Antibody substitutions against a Hymenobacter protein

The target is a T9SS type A sorting domain-containing protein from Hymenobacter.

Target sequence: MVSGSMSARTALATAAPTASGATKAQAELQLFPNPTTADRIELVLQTASEQPATIRLFDVTGRLMHQETVRLYSGSNQLHLVPAKTLPAGIYQLSVAEFGLSQKLVIK

Starting antibody Fv, with VH and VL each numbered sequentially: VH: QVQLQESGAEVMKPGASVKISCKATGYSITSFPIEWMKQRPGGGLEYIGEIFPKFGTGYYNEKFKGKATFTADTSSNTAYMQLSSLTSEDSAVYYCAREDADKSYWGQGTTLTVSS VL: DIELTQSPATLSVTPGDSVSLSCRASQSIGTDLHWYQQKSHEPPRLLIKYADWRMSGIPSRFSGSGSGTDFTLSINSVETEDFGMYFCGQSKDLPMTFGGGTKLEIK

Backbone model:
């Protein structure tokens, strides 16, 4: 377990802003737990830059089940999604198109 | 460099069908959804919908349900929109587009003329 | 569907003037309002997303503001390349919808 000694300094060293207009979108998406329950739709979105983005959740037929615009911050963003209607058990597609991210979400 | 290249202009008769292509270069179409827009003479823009090529699913504006059908061929890196049962109301320029965090990319537009 | 109303329909100005273009939504859309420029015989070009987020490569003379139902695109010191059509579009609800446009033309 060699986790703590190198991460904090490395993160600070990489925090310097890049030149405007040269940014390539870099992000990672983690869903956990997955499978999950309909009232516990949680994700972590890691990004190199601060910006707004739209999260969309589709069912298997392509129907939009939830959409949310969020302000993302550089680093780790923890988000909890609360669709207006409780999602039935099933498989869903979660998408953050601006970062080219998509994953299956399983509601049990 | 990301580019979207649409198929050329079409002149069609009422009742026919047309298939417009949108070939992507510089990225894989499985990475981003592709949106489709209609622009009639006079400048108004309408959102037709979008396809998610990775999953083969799409969203359709209810106004275009039954009119437009989206497909994608990941091996040729090309998205398609078919318009069926053409009428003069379908005469417009059609765009494919894709957005990321920094830029949007639009095809050059496909002019469709439906004439009797 | 959410209706977007742009005003004025036409703005006639001299290069160097500063202008503001208005977009009003029929219901609150938060900040999910985007601005596009379209020159003759070209596809639209996204200038500003989410009311105030300027896209990469867009000159700083373009800025956006507003939230809820009232939004403004400002162009500080219009240049000759800025003449053309300007549209607002919303992504708060599907289907996305667009305003009718404002034509920015040389006086």
């Amino acid at each position: 377990m060699v986790s703590g000694s190198m991460s904090a300094r490395t993160a600070l060293a990489t925090a310097a802003p890049t030149a405007s207009g040269a940014t390539k979108a870099q992000a990672e998406l983690q869903l956990f737990p997955n499978p999950t329950t309909a009232d516990r739709i949680e994700l972590v979105l890691q990004t190199a830059s601060e910006q707004p983005a739209t999260i969309r959740l589709f069912d298997v037929t392509g129907r939009l089940m939830h959409q949310e615009t969020v302000r993302l911050y550089s680093g780790s963003n923890q988000l909890h999604l609360v669709p207006a209607k409780t999602l039935p058990a099933g498989i869903y597609q979660l998408s953050v198109a601006e970062f080219g991210l998509s994953q299956k979400l399983v509601i049990k | 460099q990301v580019q979207l290249q649409e198929s050329g202009a079409e002149v069609m008769k009422p009742g026919a069908s047309v298939k417009i292509s949108c070939k992507a270069t510089g990225y894989s179409i499985t990475s981003f959804p592709i949106e489709w827009m209609k622009q009639r003479p006079g400048g108004g823009l309408e959102y037709i919908g979008e396809i998610f090529p990775k999953f083969g699913t799409g969203y359709y504006n209810e106004k275009f349900k039954g009119k437009a059908t989206f497909t994608a061929d990941t091996s040729s890196n090309t998205a398609y929109m078919q318009l069926s049962s053409l009428t003069s109301e379908d005469s417009a320029v059609y765009y494919c587009a894709r957005e990321d965090a920094d830029k949007s990319y639009w095809g050059q537009g496909t002019t469709l003329t439906v004439s009797s | 569907d959410i209706e977007l109303t742009q005003s004025p329909a036409t703005l006639s100005v001299t290069p160097g003037d500063s202008v503001s273009l208005s977009c009003r939504a029929s219901q609150s859309i938060g900040t999910d309002l985007h601005w596009y420029q379209q020159k003759s015989h070209e596809p639209p070009r996204l200038l500003i997303k989410y009311a105030d987020w300027r896209m990469s490569g867009i000159p700083s003379r373009f800025s956006g503001s507003g939230s809820g139902t009232d939004f403004t695109l400002s162009i500080n010191s219009v240049e000759t390349e800025d003449f053309g059509m300007y549209f607002c579009g919303q992504s708060k609800d599907l289907p996305m919808t667009f305003g009718g446009g404002t034509k920015l033309e040389i006086k």

Every structure and binding effect described here is inferred by computation, and none is measured.

Round 1 changes T to L at VH position 57 in CDR-H2 and W to H at VL position 53 in CDR-L2. Where these substitutions are made, predicted affinity falls far below that of the starting design, our baseline. VH T57 hydrogen-bonds to target Q93, and VL W53 lies against target E50, Q51 and P52. Leucine lacks the hydroxyl and histidine offers a smaller ring, but the variant cannot be placed reliably, so neither can be singled out.

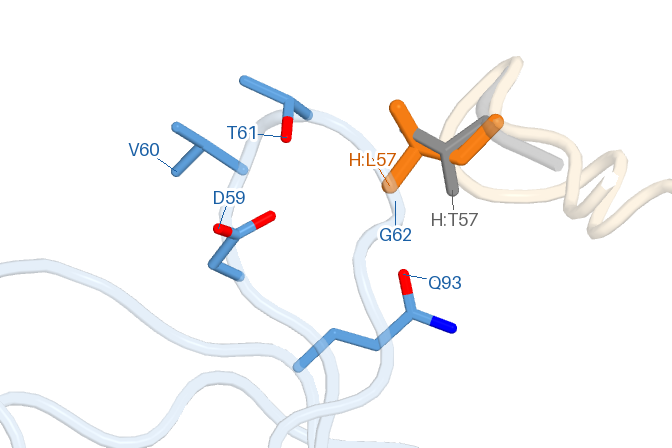
VH T to L at position 57, overlaid on the baseline pose near target V60, T61 and Q93, with the old side chain gray, the new one orange and target residues blue. Only one of the repeated predictions is pictured each time, with dashes for its possible hydrogen bonds; the text goes by what most predictions agree on, which may be fewer bonds.

Round 2 changes L to F at VL position 94 in CDR-L3. Under this variant, interaction with the target is expected to be strongly disfavoured. The leucine makes a hydrophobic contact with target L64. A rigid aromatic ring may fit poorly there, although no trustworthy complex emerges to show it.

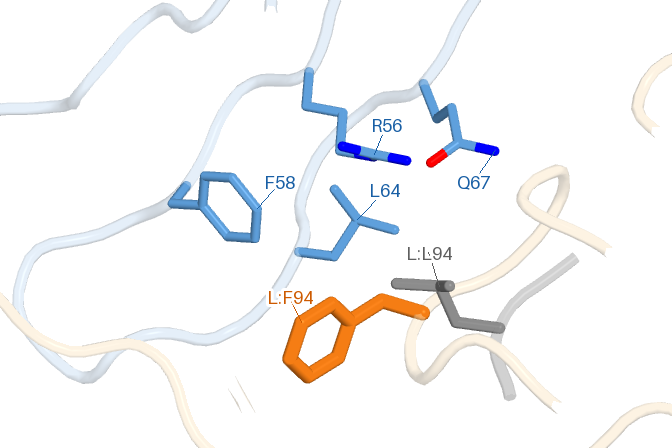
VL L to F at position 94, with target R56, F58, L64 and Q67.

Round 3 changes D to N at VH position 102 in CDR-H3 and S to Y at VL position 56 in CDR-L2; predicted binding is roughly preserved. The pose shifts: VH 102 moves from target T23 to P17, and VL 56 from target G21 to A15, A16 and P17. VH E99 also leaves the like-charged target E98. The rearrangement brings no net gain, and the baseline stands.

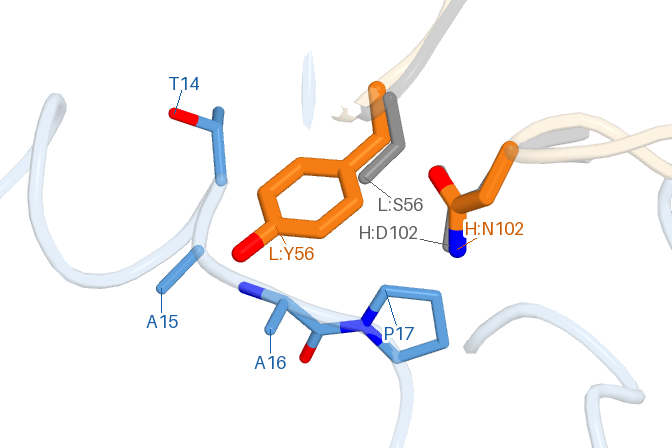
VL S to Y at position 56 and VH D to N at position 102 near target T14 to P17, with the old binder overlaid on the new pose.

In round 4, where S becomes D at VL position 56, modelled affinity stays about the same. The aspartate gives up the contact with target G21 and finds no lasting partner, suggesting that this position contributes little. It is not kept.

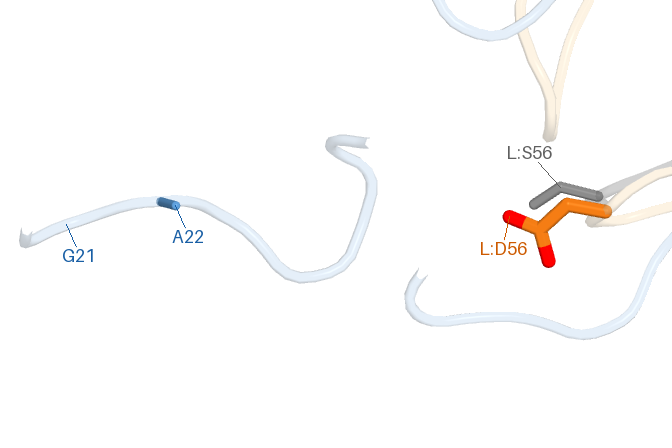
VL S to D at position 56, with target G21 and A22.

Round 5 changes F to Y at VH position 32 in CDR-H1, A to L at VH position 101 in CDR-H3 and D to K at VL position 52 in CDR-L2. Interaction is predicted to be heavily disfavoured. In the baseline, VH F32 rests on target A97, F99 and G100, VH A101 bonds backbone to backbone with target E98, and VL D52 grazes target R71. Added bulk may crowd the VH contacts, but the variant has no dependable pose.

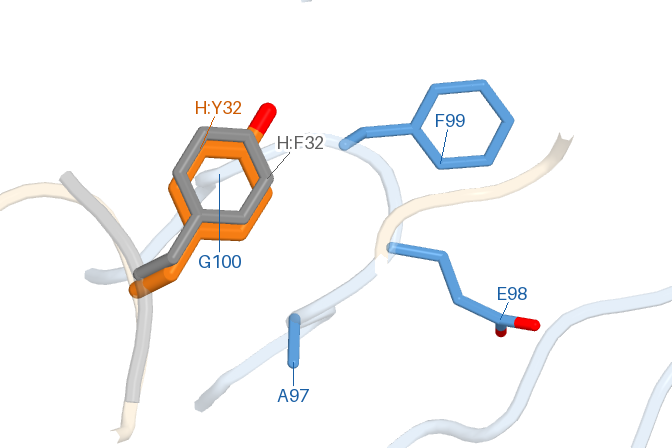
VH F to Y at position 32, overlaid on the baseline pose beside target A97 to G100.

Round 6 changes E to M at VH position 99 and D to L at VH position 102, both in CDR-H3, and K to N at VL framework position 49; computed binding is greatly diminished. Removing the acid near target E98 might seem helpful, but the salt bridge from VL K49 to that same residue goes too, and the side chain meeting target T23 turns hydrophobic. With the new arrangement uncertain, the lost bridge is only a plausible cause.

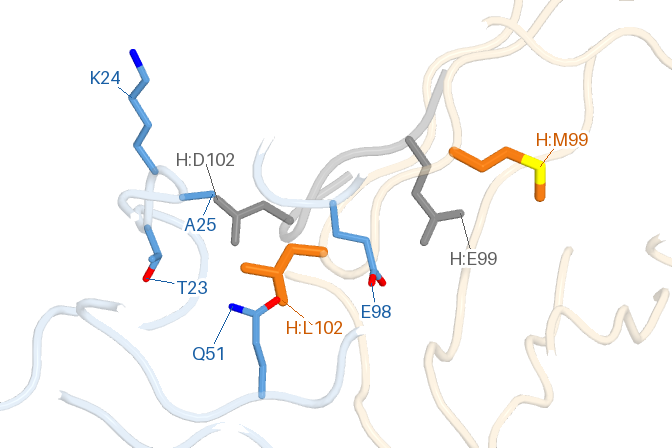
VH E to M at position 99 and D to L at position 102, overlaid on the baseline pose near target T23, Q51 and E98.

In round 7, where F becomes P at VH position 32, predicted affinity drops steeply. No convincing complex forms in the model. Proline removes the aromatic surface facing target A97, F99 and G100 and constrains the loop backbone, and either effect could be responsible.

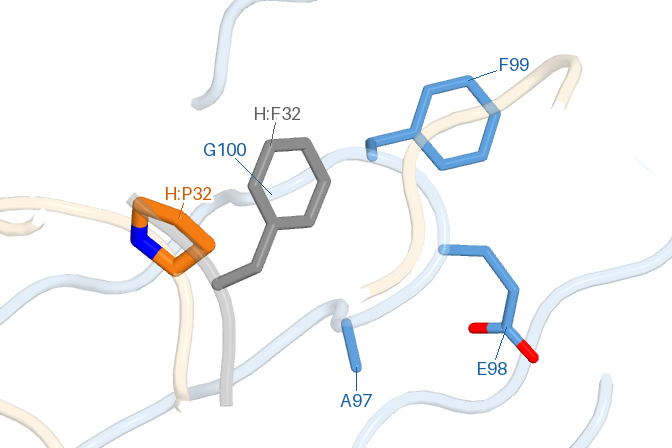
VH F to P at position 32, with target A97 to G100.

Round 8 changes Y to H at VH position 59 in CDR-H2 and A to N at VH position 101. Under this variant, interaction is expected to be strongly favoured. Whereas the tyrosine only brushes target G62, histidine hydrogen-bonds to its backbone and leans on target F58. Asparagine keeps the backbone bond to target E98, adds a hydrogen bond to target Q51, and nestles against Q51 and F99. Compact polar side chains seem to suit both sites, though their contributions cannot be separated. The pair enters the baseline.

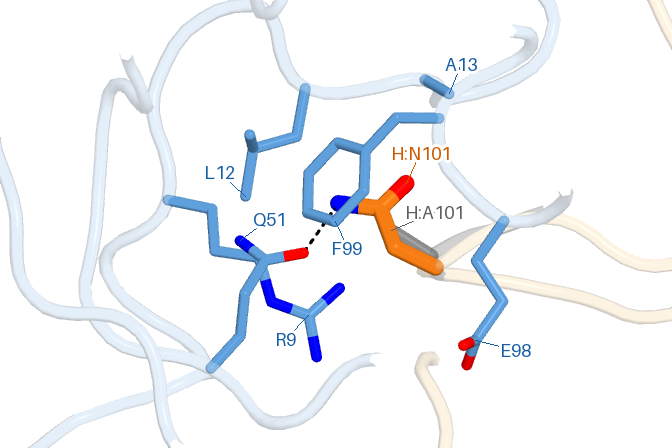
VH A to N at position 101 near target Q51, E98 and F99, with the old binder overlaid on the new pose.

Round 9 changes K to A at VH position 54 in CDR-H2; predicted binding is diminished. Lysine hydrogen-bonds to the backbone of target S102, while alanine merely skims target M6 in a shifted pose. In this design the lysine may help anchor the loop, and it stays.

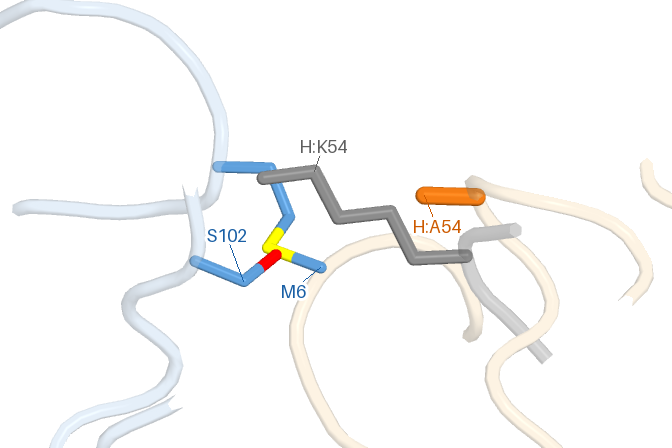
VH K to A at position 54, with target M6 and S102.

In round 10, where F becomes V at VH position 52 in CDR-H2 and N becomes F at VH position 101, modelled affinity plunges. Valine probably cannot cover target F58, Q93 and S95 as VH F52 does, and a phenylalanine side chain cannot hydrogen-bond to target Q51. The pose is too uncertain to show which matters more.

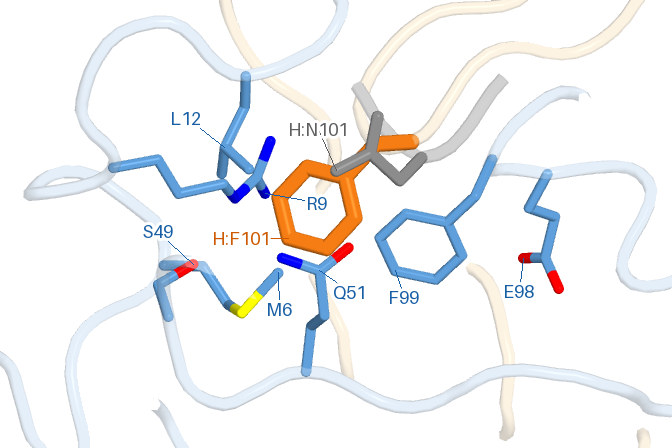
VH N to F at position 101, overlaid on the baseline pose near target Q51, E98 and F99.

Round 11 changes K to S at VL position 92 in CDR-L3. Interaction is predicted to be strongly disfavoured, with no reliable placement of the antibody. VL K92 bonds to target Q67 through its backbone, which serine also has, so the contacts do not explain the result.

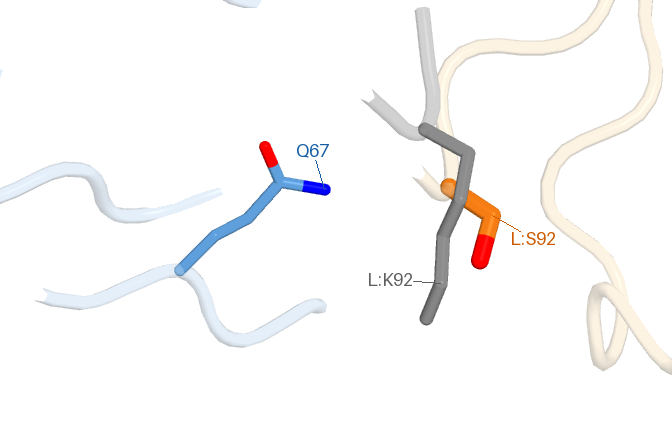
VL K to S at position 92, with target Q67.

Round 12 changes S to E at VH position 28 in CDR-H1, F to W at VH position 55 in CDR-H2 and K to S at VL position 92; computed binding is enhanced. Tryptophan retains the contacts with target Q93, S102 and K104, reaches target Q103 and hydrogen-bonds to S102. VH 28 makes no stable contact in either form, and VL S92 keeps the backbone bond to target Q67. The larger indole ring, with its hydrogen-bond donor, is a plausible contributor but is not tested alone. All three join the baseline, including the serine that fares so badly by itself.

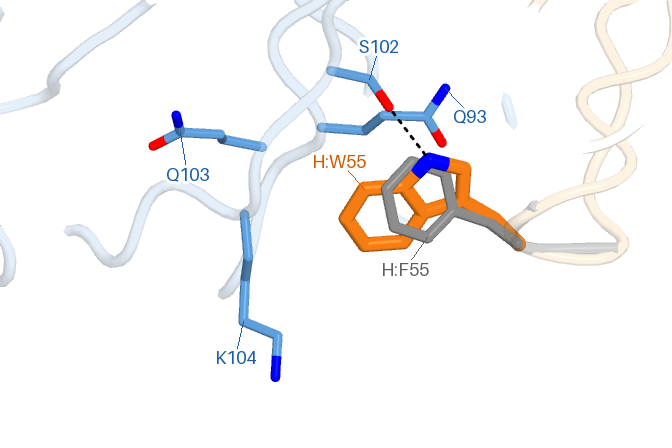
VH F to W at position 55, with target Q93, S102, Q103 and K104.

In round 13, where K again becomes A at VH position 54, predicted affinity climbs. The hydrogen bond to the backbone of target S102 disappears, as does that between VH T57 and target Q93, so the contacts do not account for the gain. Perhaps VH W55, now bonded to target S102, makes the lysine dispensable. Alanine joins the baseline, and the contrast with round 9 shows how a substitution depends on its background.

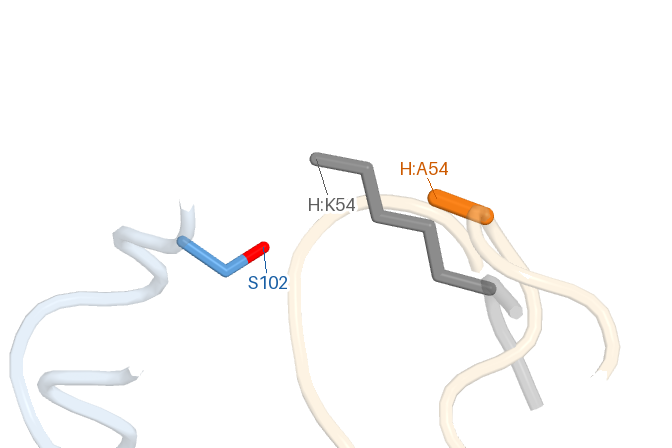
VH K to A at position 54, with target S102.

Round 14 changes E to D at VH position 50 in CDR-H2, Y to M at VL position 50 in CDR-L2 and D to H at VL position 93 in CDR-L3. Under this variant, interaction is expected to be heavily disfavoured. VH E50 only grazes target R56 and F58, as VL D93 does target L64 and Q67. VL Y50, however, presses against target P52, A53, T69 and E98 and hydrogen-bonds to T54 and E98. Losing its ring and hydroxyl is the leading suspect, though no firm pose or lone substitution confirms this.

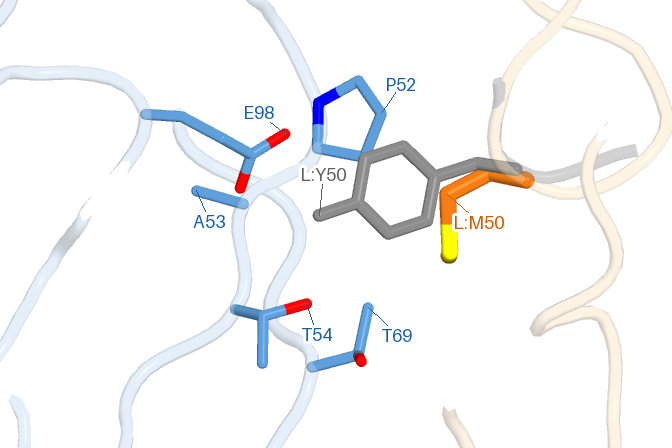
VL Y to M at position 50, overlaid on the baseline pose near target P52, T54, T69 and E98.

Round 15 changes D to Q at VL position 93 and L to I at VL position 94; predicted binding is diminished. Glutamine finds no regular partner, and isoleucine keeps target L64 but loses R56 and F58, which leucine now reaches. Hydrogen bonds from VH H59 to target G62, VL S91 to target R56 and VL S92 to target Q67 also vanish. Branching nearer the backbone may unsettle the loop, and a new salt bridge from VH E50 to target R56 apparently cannot compensate.

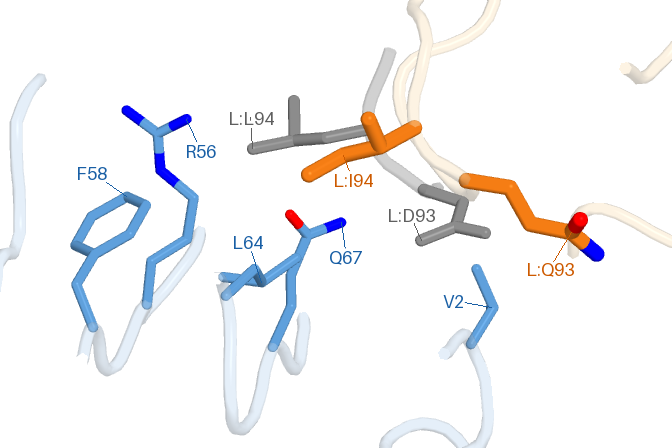
VL L to I at position 94 and D to Q at position 93, with target R56, F58, L64 and Q67.

In round 16, where VH changes from F to I at position 52, A to L at position 54 and N to P at position 101, modelled affinity falls sharply. Isoleucine loses target F58 and scarcely reaches Q93 and S102, while leucine, like alanine, has no settled contact. Proline still meets target Q51 and F99 but, lacking a backbone NH, may be unable to keep the bond to target E98, which disappears. A new hydrogen bond from VL K49 to target Q51 does not rescue the variant.

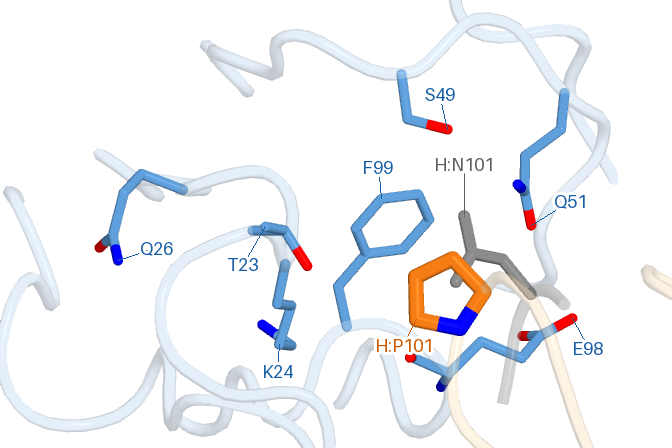
VH N to P at position 101, with target Q51, E98 and F99.

Round 17 changes N to T at VH position 101 and, in CDR-L3, S to N at VL position 91 and L to I at VL position 94. Interaction is predicted to be strongly disfavoured. Threonine hydrogen-bonds to target Q51 but loses the backbone bond to E98. VL N91 holds target Q67 but releases R56, isoleucine again reaches only target L64, and VH H59 loses its bond to target G62. These losses probably add up, even with VH E99 no longer near target E98.

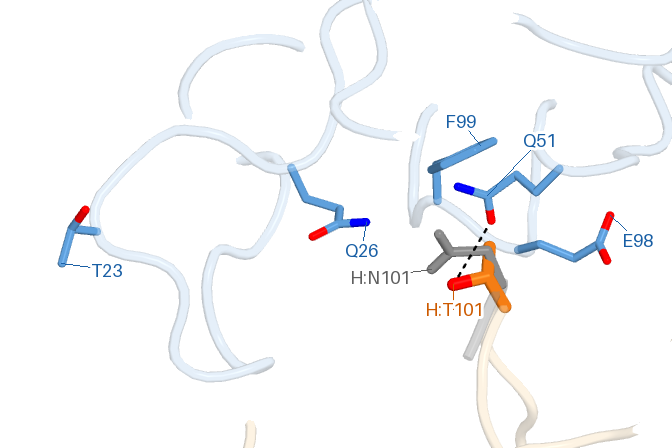
VH N to T at position 101, with target Q51, E98 and F99.

The best design overall comes from round 13, with a confidently modelled interface and predicted binding far better than at the start. Its new residues are VH E28, A54, W55, H59 and N101, and VL S92.

Final sequence: VH: QVQLQESGAEVMKPGASVKISCKATGYEITSFPIEWMKQRPGGGLEYIGEIFPAWGTGHYNEKFKGKATFTADTSSNTAYMQLSSLTSEDSAVYYCAREDNDKSYWGQGTTLTVSS VL: DIELTQSPATLSVTPGDSVSLSCRASQSIGTDLHWYQQKSHEPPRLLIKYADWRMSGIPSRFSGSGSGTDFTLSINSVETEDFGMYFCGQSSDLPMTFGGGTKLEIK

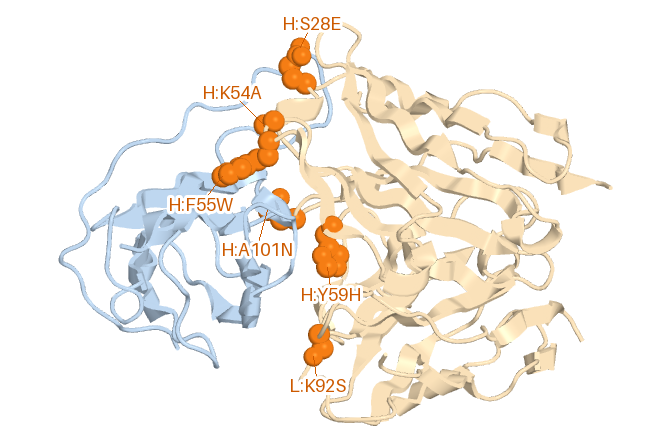
The whole final complex, with the target pale blue, the binder pale orange and side chains that differ from the start as orange spheres.

The predictions favour aromatic side chains across this target's strands and short helix: VH F32 on target F99 and G100, VH F52 on target F58 and Q93, VH W55 along target S102 to K104, and VL Y50 and W53 around target P52. They also favour compact hydrogen-bonding residues, with VH H59 facing target G62 and VH N101 linking target Q51 and E98. Keep the positive charge of VL K49 beside target E98, leucine at VL 94 against target R56, F58 and L64, and the backbone bonds from VL 91 and 92 to target Q67.

The predictions argue against proline at VH 32 and phenylalanine at VL 94. Less directly, since the evidence comes from combined substitutions, they discourage isoleucine at VL 94, removing the interface's aromatic rings, and bulky hydrophobic residues, proline or threonine at VH 101. VL 56 tolerates change, while VH 54 and VL 92 need judging afresh in each background.